# Substitutions at the interface of a nanobody with KhpA

The starting design is a nanobody (VHH) modelled against the bacterial RNA-binding protein KhpA, with all three of its complementarity-determining regions (CDRs) resting on the target. All structures here are computed, and the effect of each substitution is inferred from those predictions rather than measured.

Target sequence: MSYRPFVETLVRSVVENPDEIQIDEEHEMGTRTFYVRVSPEDVGKVIGKSGRVVSAIRCVVSAVAAKSREKAFVKIVTD

Starting nanobody sequence: QLQLQESGPGLVKPSETLSLTCTVSGGSITAGLYIWGWIRQPPGKGLEWIGDIFVGGGTDYNPSLENRVTISVDTSKNQFSLKLSSVTAADTAVYYCARADVNAPRMREYDVRGQGTLVTVSS

Folding the sequences together gives this model.
């Protein structure tokens, strides 16, 4: 079961410009990395104070990945 | 290499404001996705997180200190600062400034830290 749509749903829930979300997925040896791009004005919303929002997203995504015995990482990227 | 250096008075009188500046060299404070924080270690005790700032995104403070703490950034000087008001002897500690990558696996996982500066609160 792909959980990329789940990652996208979490990010969409906190941004102002959902049409500008771009998620690229890399999968190697039981590890998935999601590279999340959002509009510049939404970067702060996805990160949150002290990184709280992105940390919470990582926590939930990691729990979902663990059901398939995978590790998952979420990285916010710019440019 | 990016380096952090704390500066400010080493002695502060009770009830006054402790003021420290962290100077960032070898890189820009606005480059990348980093959280800039202050931590301290009172004598004989463990490290205590004071607060941090994401440039353009805001501040977060330790609830036990939040009514006395202000963290700010001066991007033109490539610096961020700490003000802690109404100090007492309990605020005597080594103060460190630090940086955490928002993409690090854990919150407050500092990848660069200053060497620390002792601030003593005394008459």
């Amino acid at each position: 079961m792909s959980y990329r749509p789940f990652v996208e749903t979490l990010v969409r829930s906190v941004v102002e410009n959902p049409d500008e979300i771009q998620i690229d997925e890399e999968h190697e040896m039981g590890t998935r990395t999601f590279y999340v791009r959002v509009s510049p004005e939404d970067v702060g919303k996805v990160i949150g104070k002290s990184g709280r929002v992105v940390s919470a997203i990582r926590c939930v995504v990691s729990a979902v990945a663990a059901k398939s015995r995978e590790k998952a990482f979420v990285k916010i990227v710019t440019d | 290499q990016l380096q952090l250096q704390e500066s400010g008075p080493g002695l502060v009188k009770p009830s006054e404001t402790l003021s420290l500046t962290c100077t960032v060299s070898g890189g820009s404070i606005t480059a990348g996705l980093y959280i800039w924080g202050w931590i301290r270690q009172p004598p004989g005790k463990g490290l205590e997180w004071i607060g941090d700032i994401f440039v353009g995104g805001g501040t977060d403070y330790n609830p036990s200190l939040e009514n006395r703490v202000t963290i700010s950034v001066d991007t033109s000087k490539n610096q961020f600062s700490l003000k802690l008001s109404s100090v007492t002897a309990a605020d005597t500690a080594v103060y460190y400034c630090a940086r955490a990558d928002v993409n690090a696996p854990r919150m407050r996982e500092y990848d660069v830290r200053g060497q620390g500066t002792l601030v003593t609160v005394s008459s």

Residues are numbered sequentially along each chain, without an antibody numbering scheme. The binder's Leu33 (CDR1), Phe54 (CDR2) and Val102 (CDR3) gather around the helical Ile47 of KhpA. Leu33 also reaches target Ile76 and Thr78, and Phe54 lies against target Gly44. In a neighbouring target loop, Ser50 is surrounded by the binder's Ile35, Asp52, Asp60 and Met107, with Asp52 supplying a hydrogen bond. Asp60 also touches target Lys49 and forms a salt bridge with target Arg52. Binder Asn103 spans two parts of the target, the helix bearing Arg58 and the strand bearing Lys75 and Ile76.

Step 1. With N103D on the binder, predicted affinity falls far below that of the starting design. In CDR3, Asn103 hydrogen-bonds to target Arg58 and to the backbone of target Ile76, while resting against target Lys75. The aspartate variant cannot be placed reliably on KhpA, so its contacts are unknown. Aspartate has nearly the shape of asparagine, but it carries a charge and lacks the amide hydrogen-bond donor, and either difference could matter beside a strand backbone. The starting design remains the running best.

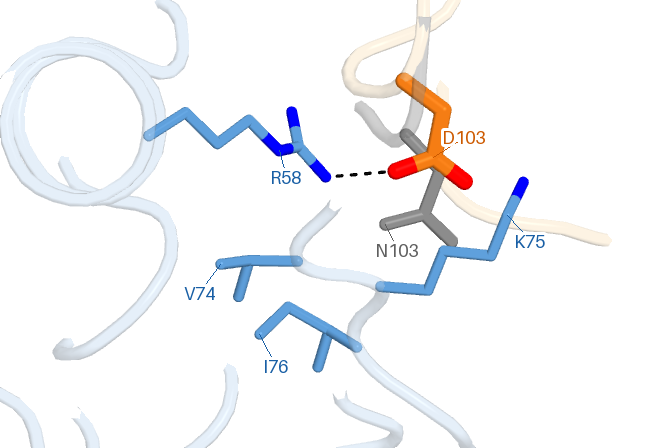
The N103D site with target Arg58, Val74, Lys75 and Ile76, showing the old side chain in gray, the new one in orange and target residues in blue. Only one of the repeated predictions is pictured each time, with dashes for its possible hydrogen bonds; a bond that most other predictions lack is treated as absent in the text.

Step 2. The T59D variant is assessed next, and its predicted binding is stronger than that of the running best. This CDR2 position lies at the rim of the interface, where threonine and aspartate alike only graze target Lys49. The contacts therefore do not explain the gain, although a negative charge may suit a target loop that carries Lys49 and Arg52. T59D is carried forward.

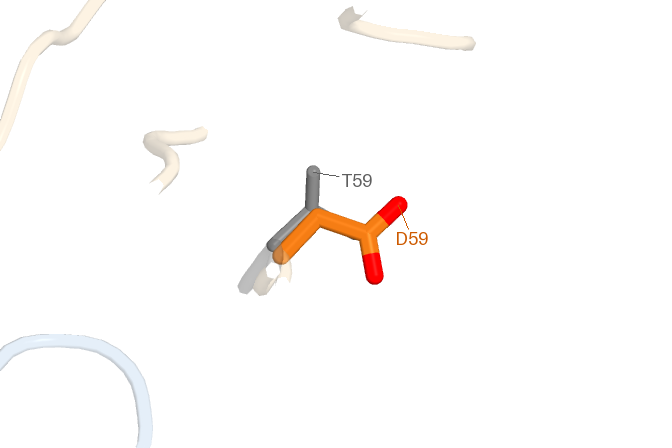
The T59D site, with no target residue near enough to be drawn.

Step 3. The effect of G56K is to boost predicted binding. Gly56 in CDR2 has no lasting contact with KhpA, whereas the lysine lies against the helical target residue Val43. Binder Phe54 meanwhile loses its contact with target Gly44. The methylene groups of lysine can cover a nonpolar side chain while the amino group stays in water, and this added packing plausibly outweighs the loss. G56K joins T59D in the running best.

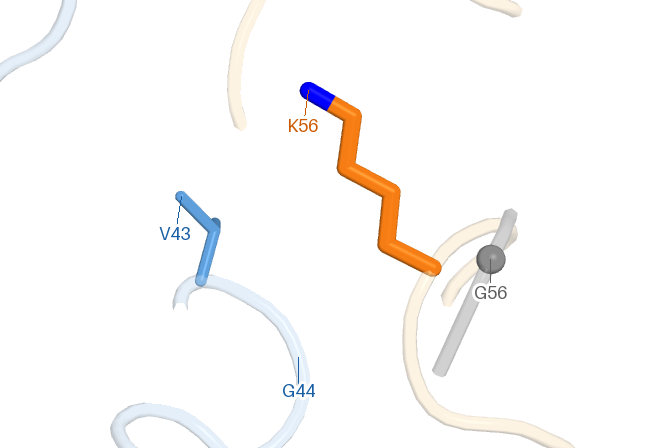
The G56K substitution beside target Val43 and Gly44.

Step 4. With N103D placed on this updated binder, predicted affinity drops far below that of the running best. This time the contacts can be read: Asp103 still rests on target Lys75 and hydrogen-bonds to the backbone of target Ile76, and a salt bridge replaces the hydrogen bond to target Arg58. Nothing in these contacts accounts for so large a loss. One possibility is that removing water from the carboxylate costs more than the ion pair returns. Asn103 is retained.

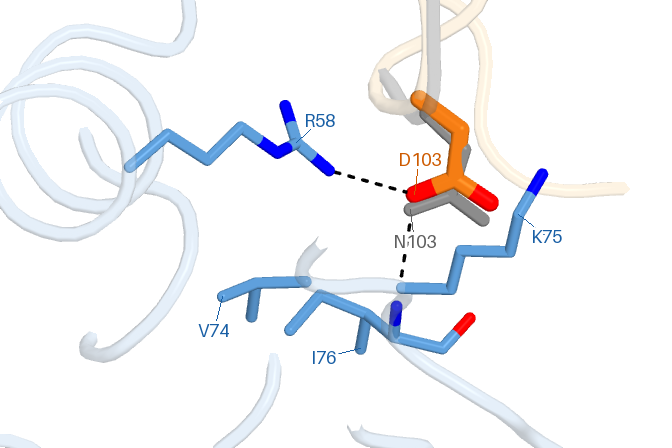
The N103D substitution among target Arg58, Val74, Lys75 and Ile76.

Step 5. For the F54M variant, modelled binding is weaker than that of the running best. Both side chains sit against target Ile47, so the CDR2 residue keeps its partner. A flexible methionine may fit this patch of helix less well than the rigid ring does, although the contacts alone do not distinguish them. Phe54 stays.

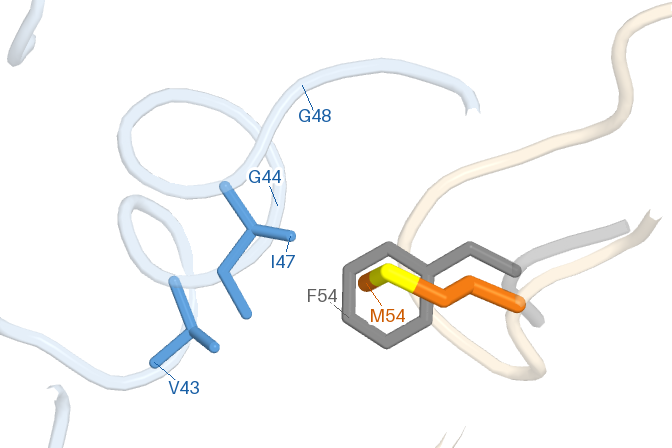
The F54M substitution with target Val43, Gly44, Ile47 and Gly48.

Step 6. What M107L does is leave predicted binding about as it was. In CDR3, Met107 touches target Ser50 and Ser55, while leucine keeps Ser55 and exchanges Ser50 for the adjacent Gly51. Two nonpolar side chains of similar size appear to cover this junction of loop and helix about equally well. The substitution is not adopted at this step.

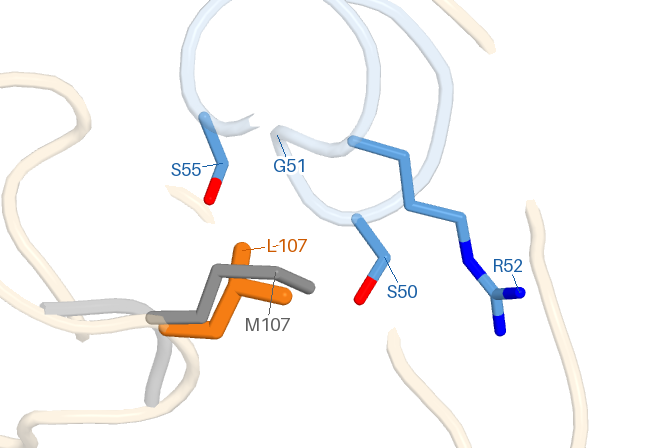
The M107L substitution with target Ser50, Gly51, Arg52 and Ser55.

Step 7. With D60E on the binder, computed affinity roughly matches that of the running best. The longer CDR2 side chain preserves the contact with target Ser50 and the salt bridge with target Arg52, and it now also packs against that arginine. The extra packing brings no evident benefit, which suggests that the charge pairing matters more than the length of the acid. Asp60 is kept.

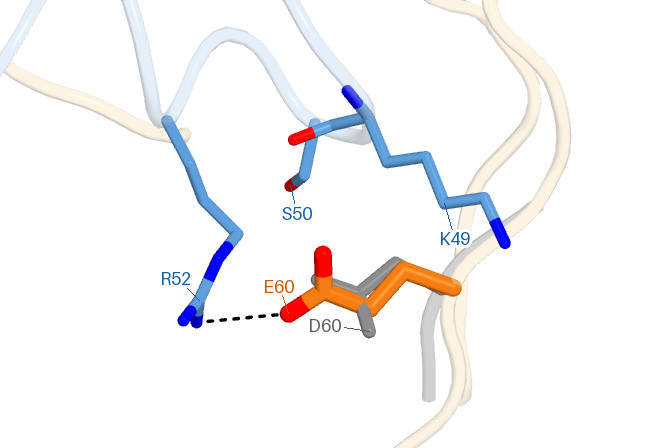
The D60E substitution with target Lys49, Ser50 and Arg52.

Step 8. It is V102D that is assessed here, and its predicted binding is far weaker than that of the running best. Val102 sets its side chain against target Ile47 and hydrogen-bonds through its backbone to target Arg58. With aspartate, no dependable arrangement of the complex emerges. A likely reason is that a carboxylate is poorly accommodated against the hydrocarbon of isoleucine. The variant is set aside.

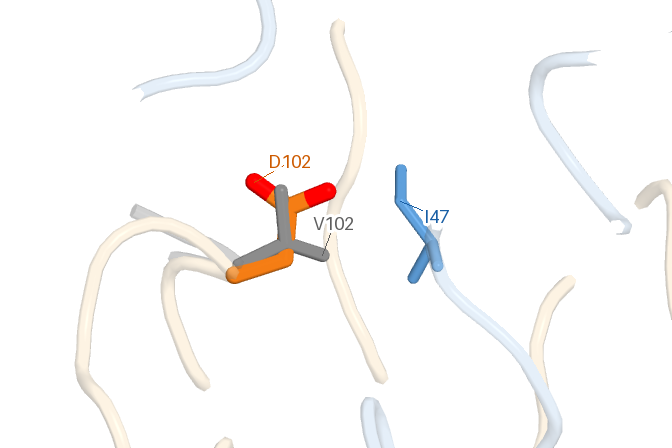
The V102D variant laid onto the earlier design's pose, with target Ile47.

Step 9. Together, K56L/D59L/V102W greatly reduce predicted binding. They replace the lysine lying on target Val43, the aspartate near target Lys49 and the valine against target Ile47, and the resulting binder has no well-defined position on KhpA. Tryptophan may be too bulky for the space that valine fills, but two previously favourable residues are removed as well, so the loss cannot be assigned to one substitution. None is carried forward.

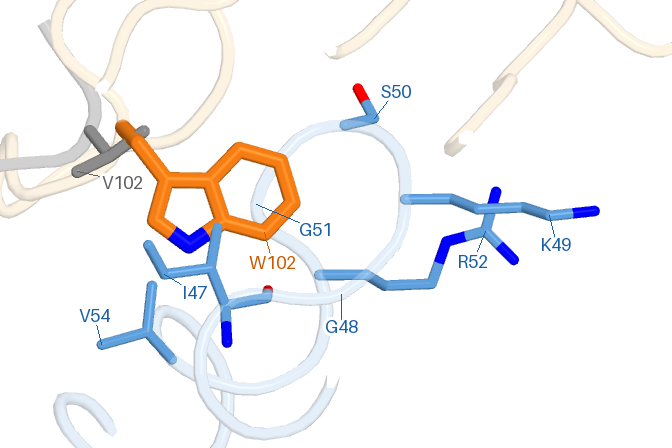
The V102W substitution, with the variant laid onto the earlier design's pose, beside target Ile47 through Arg52 and Val54.

Step 10. With K56G/G57Y/V102D on the binder, expected affinity is much lower than that of the running best, and the placement of the nanobody is again uncertain. Glycine removes the side chain that meets target Val43, while tyrosine adds a large ring where binder Gly57 only brushes target Gly44 and Lys49. V102D alone causes a large loss in step 8 and could suffice here, so little can be concluded about the tyrosine. The running best is unchanged.

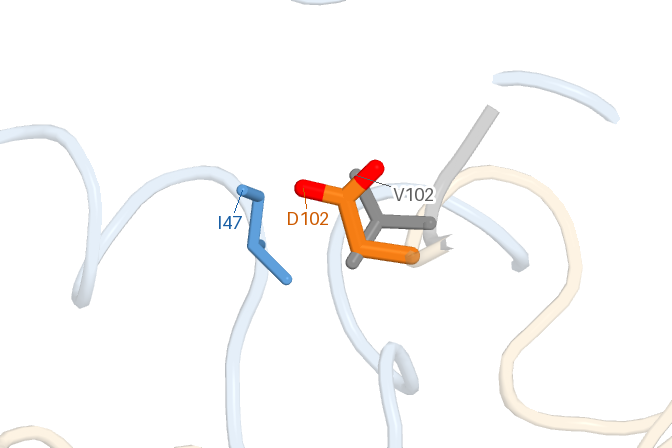
The V102D substitution near target Ile47, with the variant superimposed on the earlier design's pose.

Step 11. For the F54L variant, predicted binding is weaker than that of the running best. Leucine maintains the contact with target Ile47, as methionine does, and the contacts again leave the decline unexplained. Nonpolar character alone is apparently not enough at this position, and shape may matter. F54L is not kept.

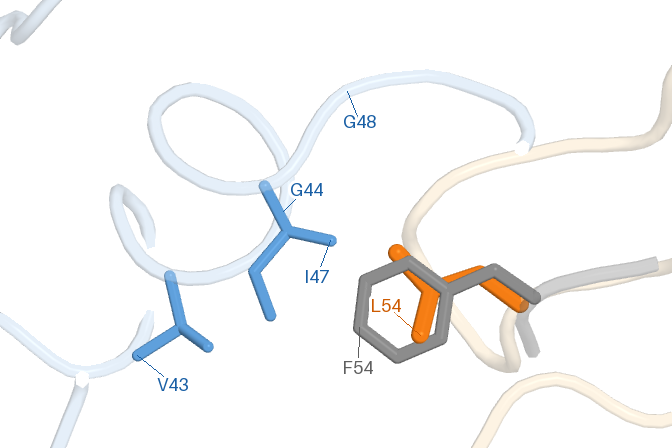
The F54L substitution with target Val43, Gly44, Ile47 and Gly48.

Step 12. The combined effect of L33H/F54L/D59E is to reduce modelled binding. In CDR1, His33 hydrogen-bonds to target Thr78 but gives up the packing of leucine against target Ile47, Ile76 and Thr78. Binder Leu54 meets target Gly44, Ile47 and Gly48, and binder Glu59 remains marginal to target Lys49. Elsewhere, binder Asp60 gains a hydrogen bond to target Ser50, while binder Met107 loses target Ser50 and Ser55. The new hydrogen bonds may not repay the lost packing, but F54L is unfavourable by itself and the contributions cannot be separated. All three are discarded.

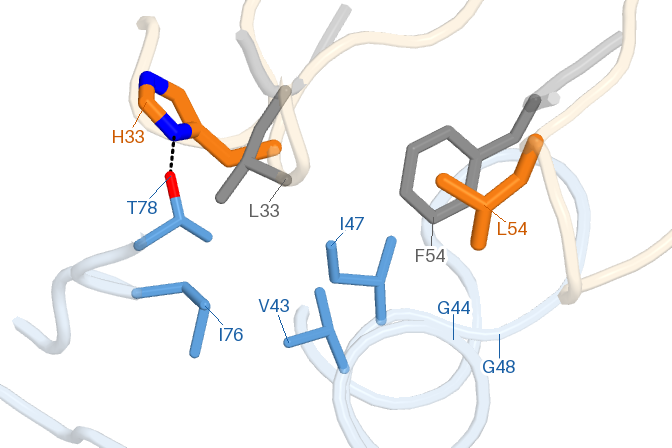
The L33H/F54L substitutions with target Val43, Gly44, Ile47, Gly48, Ile76 and Thr78.

Step 13. With F54N/G57A/M107L on the binder, predicted affinity rises above that of the running best. Asn54 keeps the contact with target Ile47. Ala57 settles against target Gly44, Ile47 and Gly48, whereas glycine scarcely reaches the surface. Leu107 covers target Gly51, Arg52 and Ser55, where methionine covers Ser50 and Ser55. Target Arg58 gains a hydrogen bond to the backbone of binder Ala104 and loses the one to binder Asn103, and binder Leu33 leaves target Ile47. Glycines leave a target surface open to close approach, so the alanine methyl group may fit there, perhaps helped by the smaller residue at binder position 54. M107L alone is neutral in step 6 and the other two are not tested singly, so the gain belongs to the set. All three are carried forward.

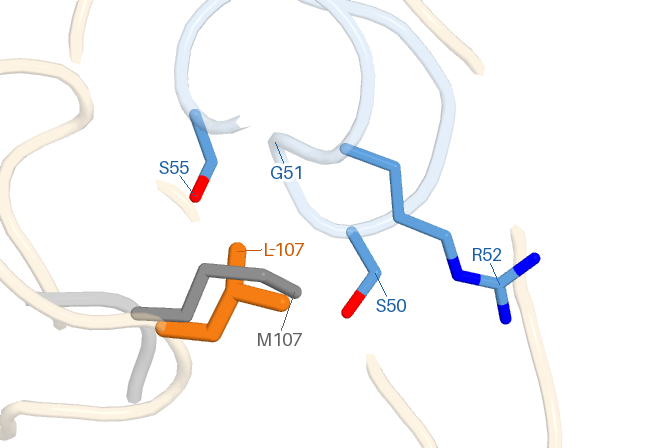
The M107L substitution beside target Ser50, Gly51, Arg52 and Ser55.

Step 14. It is N103F that is assessed here, and its computed binding is weaker than that of the running best. The ring lies against target Val54, Lys75 and Ile76, and the residue's backbone hydrogen-bonds to target Arg58, but the bond to the Ile76 backbone disappears. Binder Val102 also loses its backbone bond to Arg58, binder Leu107 leaves target Gly51, and binder Asp60 trades packing for a hydrogen bond at target Ser50. Broader nonpolar contact seems not to compensate for the lost link to the strand and the disturbance of CDR3. Asn103 stays.

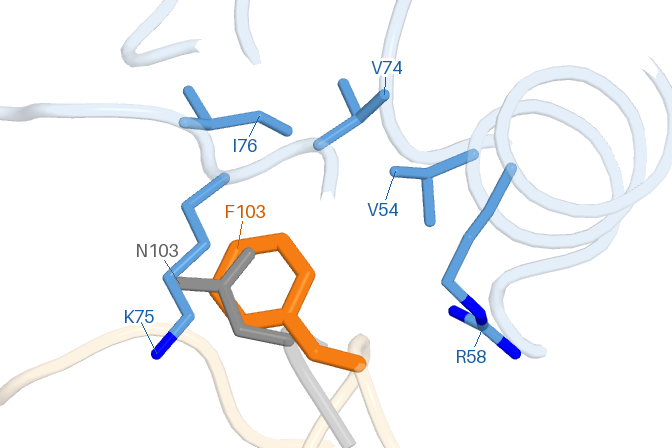
The N103F substitution with target Val54, Arg58, Val74, Lys75 and Ile76.

Step 15. What L33P does is reduce predicted binding. Leu33 rests on target Ile76 and Thr78, whereas proline only skims these residues and target Ile47. Binder Asn54 also loses its contact with Ile47, although binder Val102 gains one with target Val54. Proline probably lacks the reach of leucine, and its constrained backbone may reshape CDR1. Leu33 is retained.

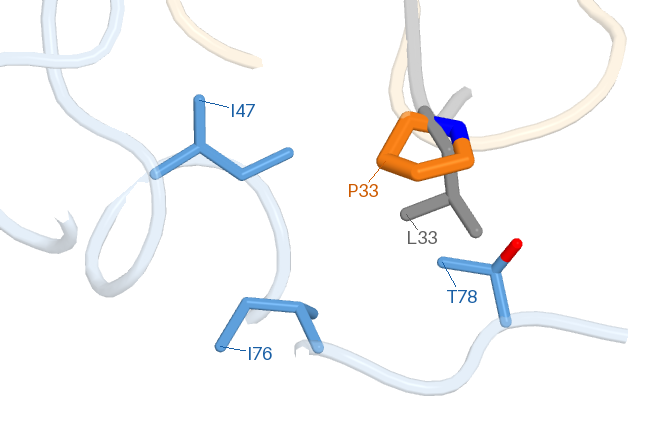
The L33P substitution with target Ile47, Ile76 and Thr78.

Step 16. With N103A on the binder, predicted affinity is lower than that of the running best. Alanine makes only glancing contact with target Arg58 and Lys75 and loses the hydrogen bond to the backbone of target Ile76. Binder Asp60 gains a hydrogen bond to target Ser50, evidently without making up the difference. Taken with the aspartate and phenylalanine variants, this suggests that the site prefers a neutral side chain able to hydrogen-bond to the strand. The substitution is not adopted.

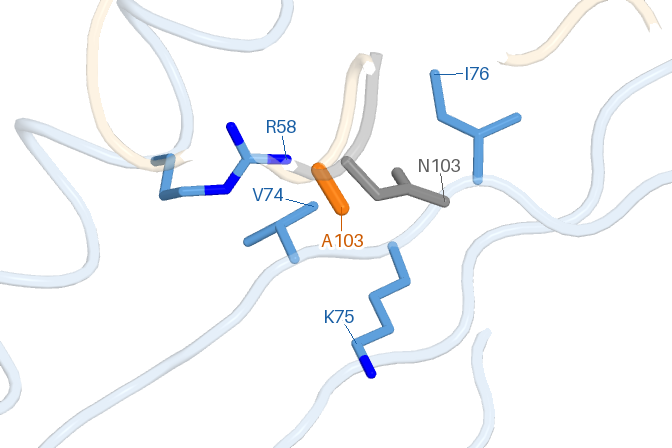
The N103A substitution with target Arg58, Val74, Lys75 and Ile76.

The best design overall is that of step 13, which carries F54N/G56K/G57A/T59D/M107L. Its predicted binding is far stronger than that of the starting design, and its interface is modelled with confidence.

Final nanobody sequence: QLQLQESGPGLVKPSETLSLTCTVSGGSITAGLYIWGWIRQPPGKGLEWIGDINVKAGDDYNPSLENRVTISVDTSKNQFSLKLSSVTAADTAVYYCARADVNAPRLREYDVRGQGTLVTVSS

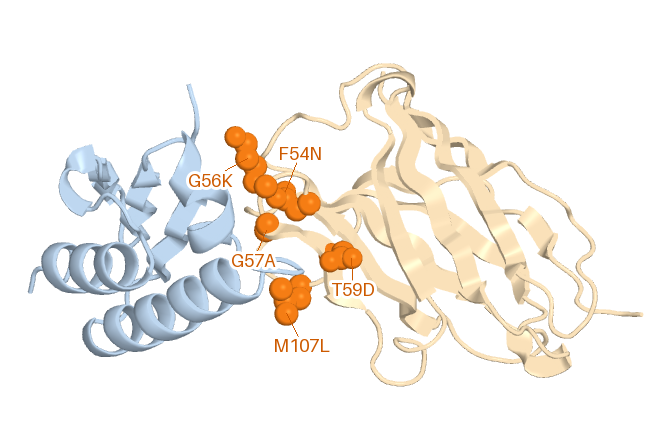
The whole final complex, with KhpA in pale blue, the nanobody in pale orange and the side chains that differ from the start as orange spheres.

The predictions favour a binder that fits closely around Ile47 of KhpA and its helix, using a compact nonpolar valine at binder position 102, a lysine at 56 reaching target Val43, and Asn54 with Ala57, a pair supported only in combination with Leu107. Along the target strand, they favour leucine at binder position 33 and a neutral asparagine at 103 that hydrogen-bonds to the backbone of target Ile76. Near the basic target loop, they favour aspartate at binder position 59 and accept either acid at 60 and either methionine or leucine at 107. Binder Ile35 and Asp52 hold target Ser50, and the backbones of binder Val102 and Ala104 hold target Arg58, although positions 35, 52 and 104 are never varied.

The predictions weigh most heavily against aspartate at binder position 102 or 103, even where a salt bridge can form. They also disfavour alanine or phenylalanine at 103, proline at 33, and methionine or leucine as a lone replacement for Phe54. Tryptophan at 102 and histidine at 33 warrant caution, but each appears only alongside other substitutions.